Student: The target is a bacterial translational repressor from a toxin-antitoxin system: MKVFYTSRVKKSVEKMPQEQQEIFYRLVKDIQLNGPVRFNWPHYGILTGTHTHHCHLSRDWVACWYETVKGIEVEVTYAGSRGKAPYAKH

The starting nanobody is: DVQLVESGGGLVQPGGSLRLSCAASGFTSGIDYMGWFRQAPGKEREFIGAIDVSSGRIFYAVSEKGRFTISRDNSKNTLYLQMNSLRPEDTAVYYCAAVRASRRIDNPEAYWGQGTLVTVSS

Predicted structure:
């Protein structure tokens, strides 16, 4: 599948420690090769309403993604610290 | 109240076939995806494939060579894995997994069965 993300998300990834950036790129590759459903990633789940997939890259770092075109495209909507994730503010 | 129960594992000769079943119960809001994994001794759990329950669309691991087929019985919430042309390296515990969408990200949202053993031995 094709995976893309905005410049905002790219900048957020670049602020992560290098080890976490490498884990993030492995997640992107796994989605590209095997699809958006990543049961085996830590704390993997799907949020109602947006149908956003999420997992932990490590204890303090998370990623969120959404299938924008079924079977074709996935957008990474967030990658960064767990405390600043969109869903963590409530 | 959520349960995934695998069945159909056993001993089979190389070249043989098996069909695994996974019965899902307790999902009041429904299931979004179901899938199969396996874990050989000393190895990490390996993705086989998954099905989108609402559309029937199937995702196979890029490493699958077409010997395994995923299907689901819509009326029974039962996932199947048809395994053909089995080889000794297919010996593993096979796990069913399911995920449903949740309002809370802090709760575990993926569920796993206890596994069923498949042994392929000459």
């Amino acid at each position: 599948m094709k995976v893309f993300y905005t410049s905002r998300v790219k900048k957020s990834v670049e602020k992560m420690p290098q080890e976490q950036q490498e884990i993030f790129y492995r997640l992107v590759k796994d989605i590209q090769l095997n699809g958006p459903v990543r049961f085996n990633w830590p704390h993997y789940g799907i949020l109602t309403g947006t149908h956003t997939h999420h997992c932990h890259l490590s204890r303090d770092w998370v990623a969120c993604w959404y299938e924008t075109v079924k079977g074709i495209e996935v957008e990474v909507t967030y990658a960064g610290s767990r405390g600043k994730a969109p869903y963590a503010k409530h | 109240d959520v349960q995934l129960v695998e069945s159909g594992g056993g001993l089979v000769q190389p070249g043989g076939s098996l069909r695994l079943s996974c019965a899902a119960s307790g999902f009041t809001s429904g299931i979004d995806y179901m899938g199969w994994f396996r874990q050989a001794p000393g190895k990490e759990r390996e993705f086989i494939g998954a099905i989108d329950v609402s559309s029937g669309r199937i995702f196979y691991a890029v490493s699958e060579k077409g010997r395994f087929t995923i299907s689901r019985d819509n009326s029974k919430n039962t996932l199947y894995l048809q395994m053909n042309s089995l080889r000794p390296e297919d010996t593993a515990v096979y796990y069913c997994a399911a995920v449903r969408a949740s309002r809370r990200i802090d709760n575990p949202e993926a569920y796993w069965g206890q596994g069923t053993l498949v042994t392929v031995s000459s």

How does it sit on the target?

Tutor: Numbering runs sequentially along each chain, not by an antibody scheme. The binder's F37, A97, V99 and W112 gather around target F39, while its Y33 lies against target V37, I46 and H53. In CDR3, S102 pairs its backbone with target I46 and T48, and in CDR2, R57 forms a salt bridge with target E67. Every structure and effect described here is computed by a prediction model, not measured.

Student: What does R57E do?

Tutor: It gives a poorer predicted binder. The arginine pairs with target E67 and rests against K70 and G71. Glutamate gives up those contacts and puts a negative charge beside E67, so repulsion probably replaces attraction. The start remains the incumbent, our best design so far.

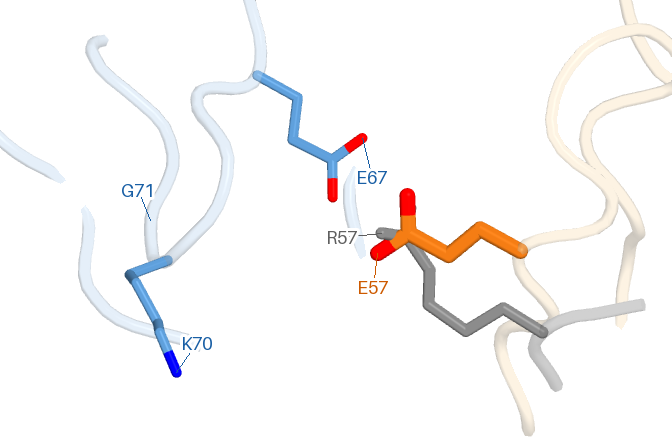
R57E near target E67, K70 and G71, with the old side chain gray, the new orange and target residues blue. Here and below, any dashes link polar atoms that lie close in one sampled model; only those that persist from model to model count as bonds in the text.

Student: And S102M, in CDR3?

Tutor: That variant is far less likely to bind, by the model. Serine's backbone bonds to target I46 and T48, but with methionine the nanobody cannot be placed reliably. A long side chain may not fit where the backbones run so close.

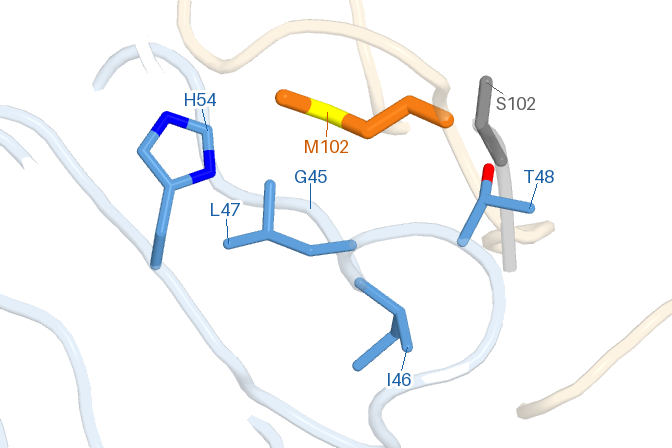
S102M with target I46, L47, T48 and H54.

Student: What about S102T?

Tutor: It is a better predicted binder and becomes the incumbent. The backbone hydrogen bonds to target I46 and T48 are unchanged, so contacts do not explain the gain. Threonine keeps the hydroxyl, and its branching may favor the extended shape that backbone pairing needs.

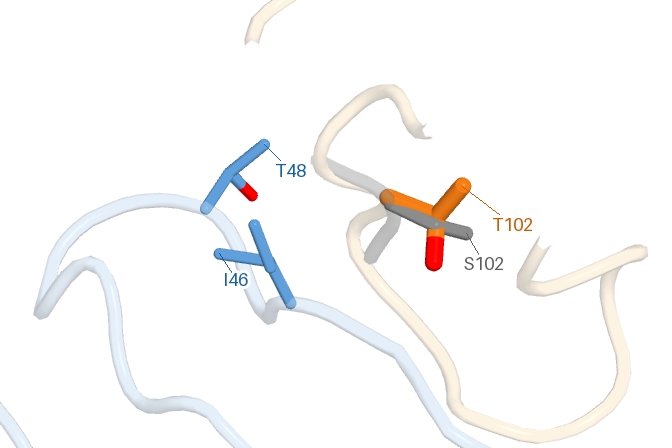
S102T beside target I46 and T48.

Student: How does Y33W fare in CDR1?

Tutor: By the model, binding is much less likely. Tyrosine fits against target V37, I46 and H53, whereas tryptophan yields no trustworthy arrangement of the complex. Its double ring is plausibly too large for that space.

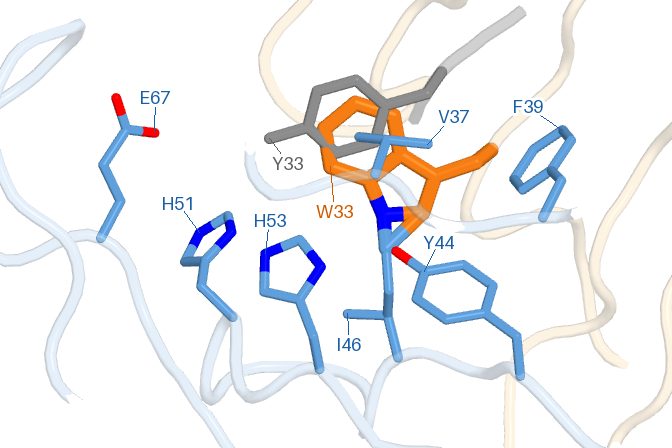
Y33W among target V37, F39, I46 and H53.

Student: Suppose the new threonine changes, as in T102N?

Tutor: The result is a far poorer predicted binder. Asparagine keeps the backbone pairing with target I46 and T48 and even adds a hydrogen bond to T48, so the contacts leave the drop unexplained. It may be less suited than threonine to an extended backbone.

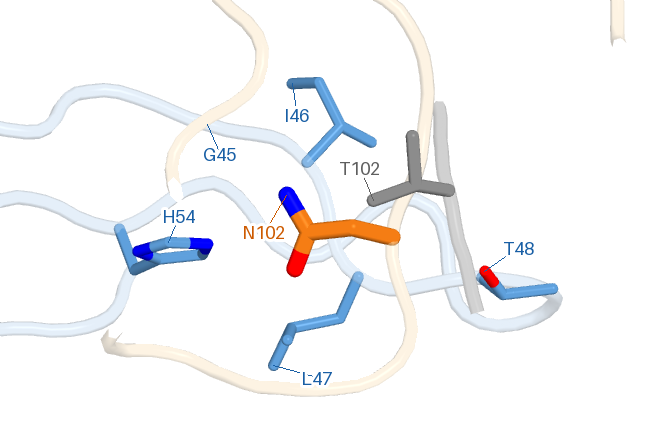
T102N with target I46, L47, T48 and H54.

Student: What happens with D32Y, in CDR1?

Tutor: It is less likely to bind, by the model. Aspartate only grazes target H51, while tyrosine settles against both H51 and I46. That extra contact brings no benefit, and the source of the penalty is unclear.

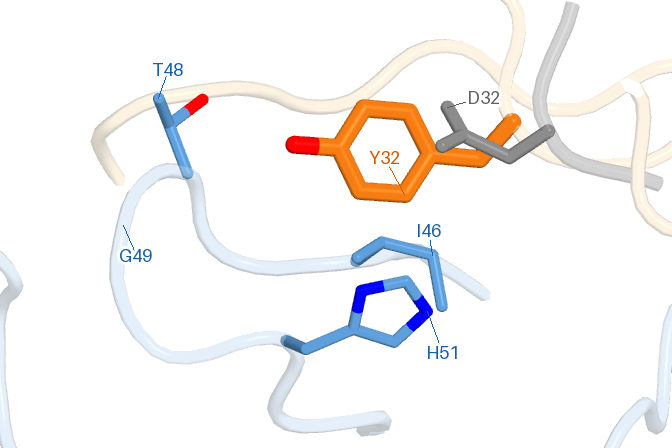
D32Y near target I46, T48 and H51.

Student: And G35R, in the same loop?

Tutor: Predicted binding is far poorer. Glycine sits just within reach of target F39, and with arginine the model finds no dependable pose. A long, charged side chain probably intrudes on the space that the target's ring occupies.

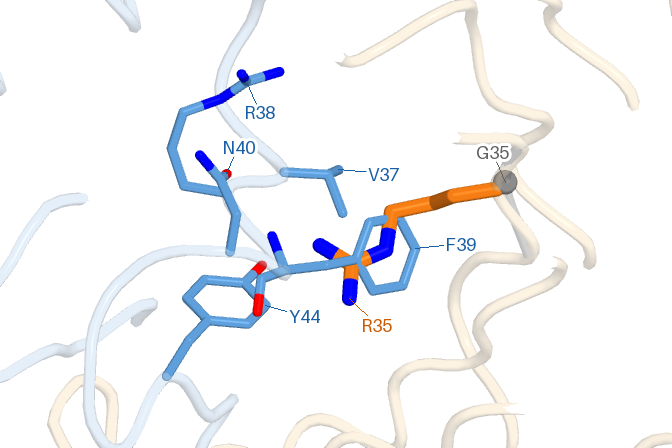
G35R laid onto the earlier design's pose, with target V37, R38, F39 and N40.

Student: What does A110V do in CDR3?

Tutor: This variant is more likely to bind, by the model, so the incumbent now carries S102T/A110V. Alanine hardly reaches target Y44, but valine rests against both Y44 and F39. Its extra methyl groups seem to fill a hydrophobic gap beside those rings.

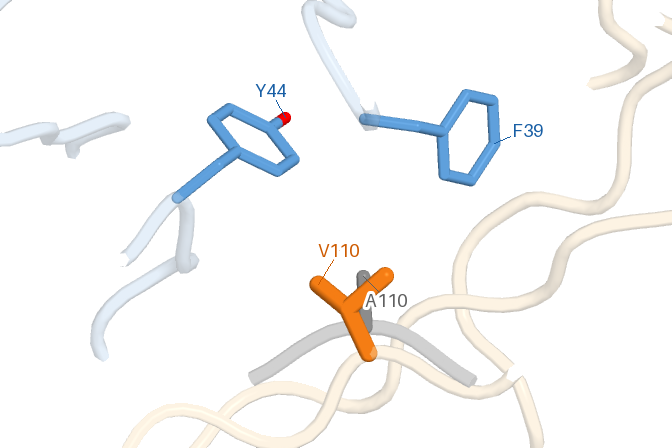
A110V beside target F39 and Y44.

Student: How about V99L, also in CDR3?

Tutor: It makes a much poorer predicted binder. Leucine meets target F39, Y44 and I46 just as valine does, but binder Y33 loses target H53, binder A50 loses F39, and binder W112 loses N40. The longer side chain may wedge the surrounding surfaces apart.

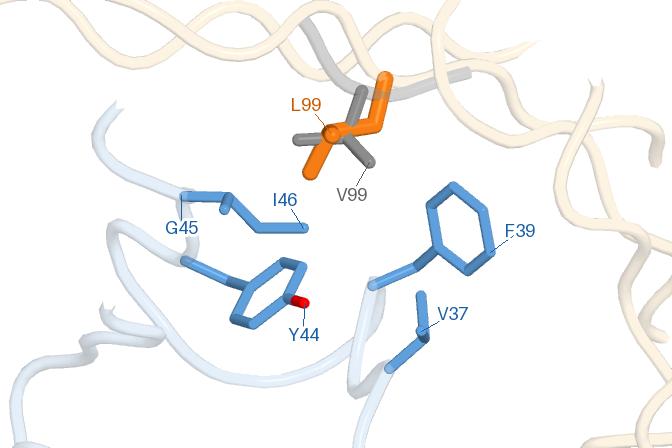
V99L among target F39, Y44 and I46.

Student: What does D32Y give on this newer incumbent?

Tutor: Again, a poorer predicted binder. Tyrosine turns glancing contacts with target I46 and H51 into fuller ones, but binder V62 loses its backbone bond to target L33, and binder W112 leaves target N40. Accommodating the ring may shift the nanobody.

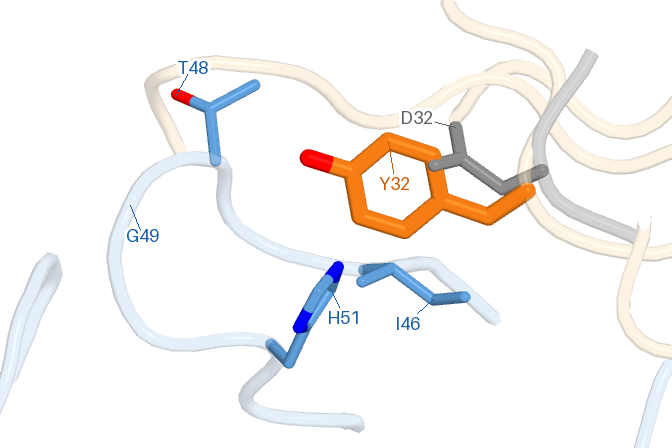
D32Y with target I46, T48, G49 and H51.

Student: And R104I, in CDR3?

Tutor: The model rates it less likely to bind. Arginine brushes target L47 and A88, whereas isoleucine finds no lasting partner, and the backbone bond between binder V62 and target L33 disappears. This seemingly exposed position may suit a flexible, polar residue.

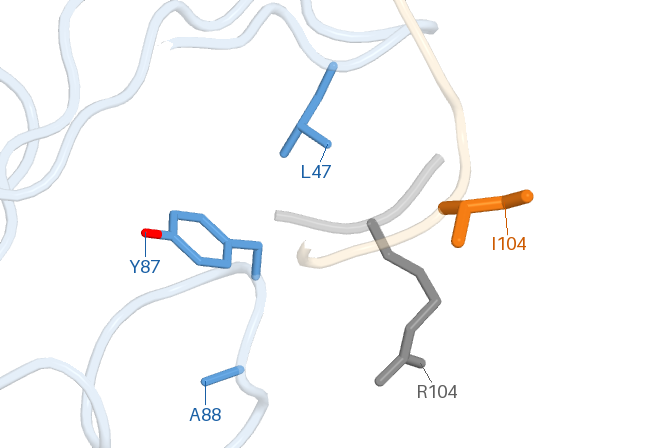
R104I near target L47, Y87 and A88.

Student: Where does T102I land?

Tutor: It is a poorer predicted binder, although the hydrogen bonds to target I46 and T48 persist and binder I105 gains contact with target L47. Isoleucine branches like threonine, so branching alone seems insufficient. Small size or the hydroxyl probably matters too.

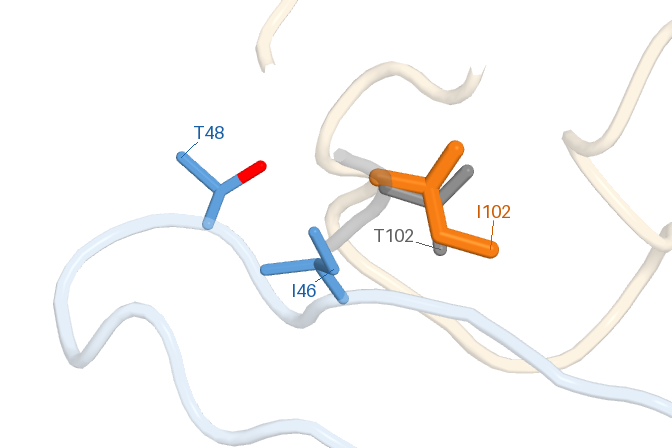
T102I beside target I46 and T48.

Student: What about I105T, further along CDR3?

Tutor: By the model, it is about as likely to bind, and the incumbent stays. Threonine retains isoleucine's contacts with target H54 and Y87 and adds L47. This spot apparently accepts a smaller, more polar side chain.

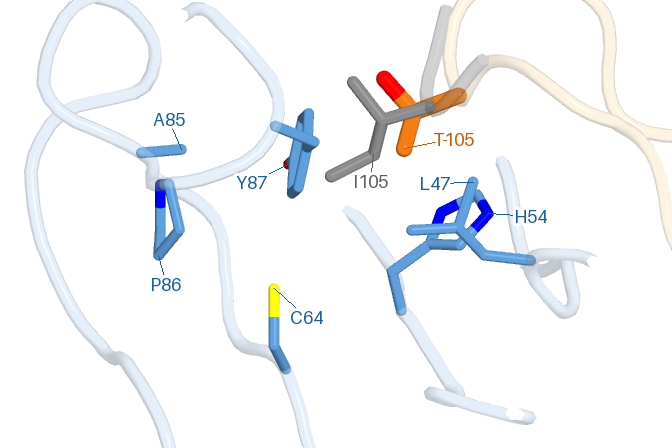
I105T with target L47, H54 and Y87.

Student: Back in CDR1, what does Y33L do?

Tutor: It is far less likely to bind, by the model. Leucine keeps target F39 and I46 and picks up Y44, but loses V37 and H53. Binder F37 and F47 also lose contacts, though new hydrogen bonds form elsewhere. Taken with tryptophan, this suggests a site fitted to tyrosine's size and shape.

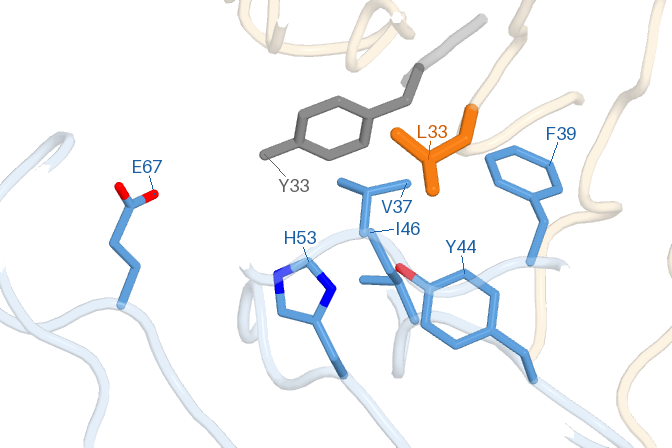
Y33L among target V37, F39, Y44, I46 and H53.

Student: And the substitution V99T?

Tutor: That is a far poorer predicted binder. Threonine still meets target F39 and Y44 but loses I46, while binder A50 and W112 lose target F39 and N40, respectively. It has nearly valine's shape, so the likely cost is burying a hydroxyl in a hydrophobic patch.

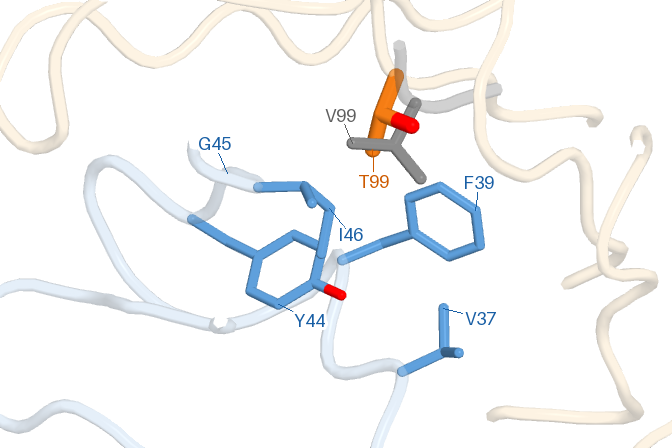
V99T with target F39, Y44 and I46.

Student: How does G35Q compare with the incumbent?

Tutor: Binding is much less likely, by the model. Glycine's faint contact with target F39 gives way to a complex with no reliable placement. Glutamine is neutral yet behaves like arginine here, which points to bulk more than charge.

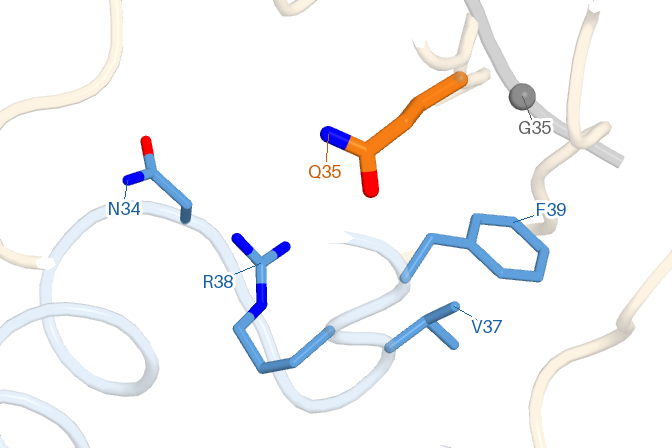
G35Q near target N34, V37, R38 and F39.

Student: What about F59T, in CDR2?

Tutor: It is a comparable predicted binder and is not carried forward. The ring's contact with target P36 goes, and threonine only skims target N34. Binder D52 gains a salt bridge to target K70, which may compensate.

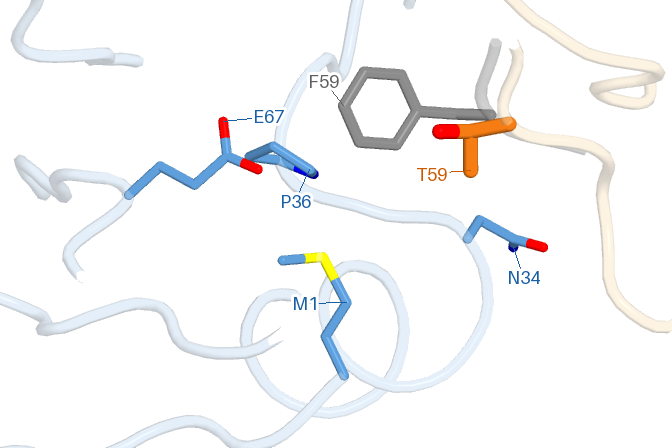
F59T with target M1, N34, P36 and E67.

Student: What does T102N do now that A110V is present?

Tutor: It again makes a poorer predicted binder. The hydrogen bonds to target I46 and T48 remain, and binder F59 gains contact with target M1, so the contacts offer no explanation. Threonine is preferred in both backgrounds.

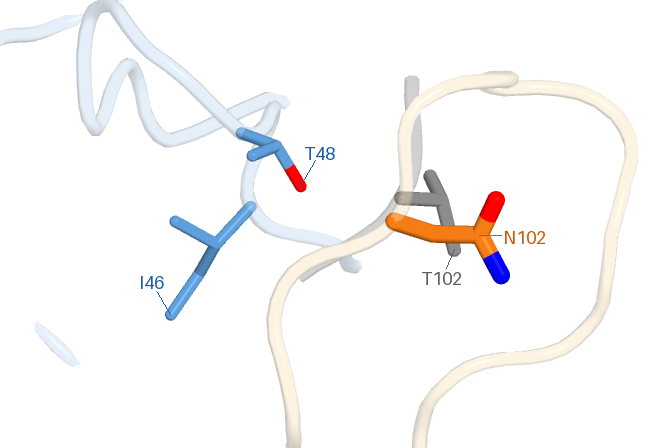
T102N beside target I46 and T48.

Student: And its neighbor, with R103W?

Tutor: That variant is far less likely to bind, by the model. Arginine lightly touches target L47 and T48. Tryptophan leans on T48, but binder V62 loses its backbone bond to target L33. Bulk beside the paired backbones may disturb the pose, though these changes hardly explain so large a drop.

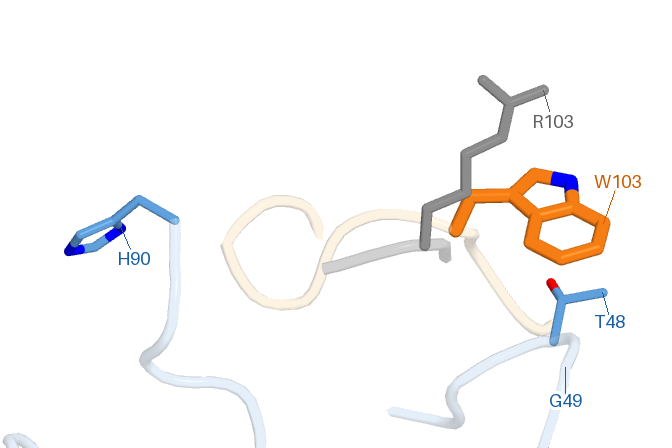
R103W near target T48, G49 and H90.

Student: Which design comes out best overall?

Tutor: The one carrying S102T/A110V, a far better predicted binder than the start, with a confidently modelled interface: DVQLVESGGGLVQPGGSLRLSCAASGFTSGIDYMGWFRQAPGKEREFIGAIDVSSGRIFYAVSEKGRFTISRDNSKNTLYLQMNSLRPEDTAVYYCAAVRATRRIDNPEVYWGQGTLVTVSS

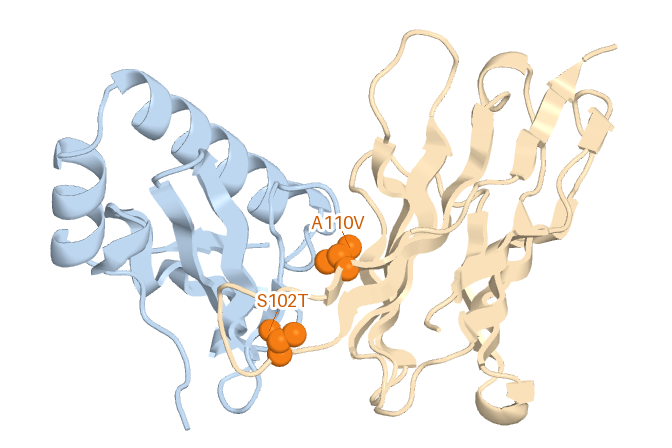
The final complex, with the target pale blue, the binder pale orange and the S102T/A110V side chains as orange spheres.

Student: So what does this target want from a binder?

Tutor: The predictions favor a close hydrophobic fit around target F39, Y44 and I46. On the binder, that means tyrosine at 33, valine at 99 and 110, and glycine leaving room at 35, with F37 and W112 alongside. They also favor a small hydroxyl-bearing residue at binder 102, preferably threonine, where the backbone pairs with target I46 and T48, and arginine at 57 facing target E67.

Binder positions 59 and 105 each tolerate threonine. The predictions argue against added bulk at 32, 33, 35 or 99, a polar group at 99, a negative charge at 57, and hydrophobic replacements for R103 and R104. Extra contact appears useful only when it leaves the surrounding fit intact.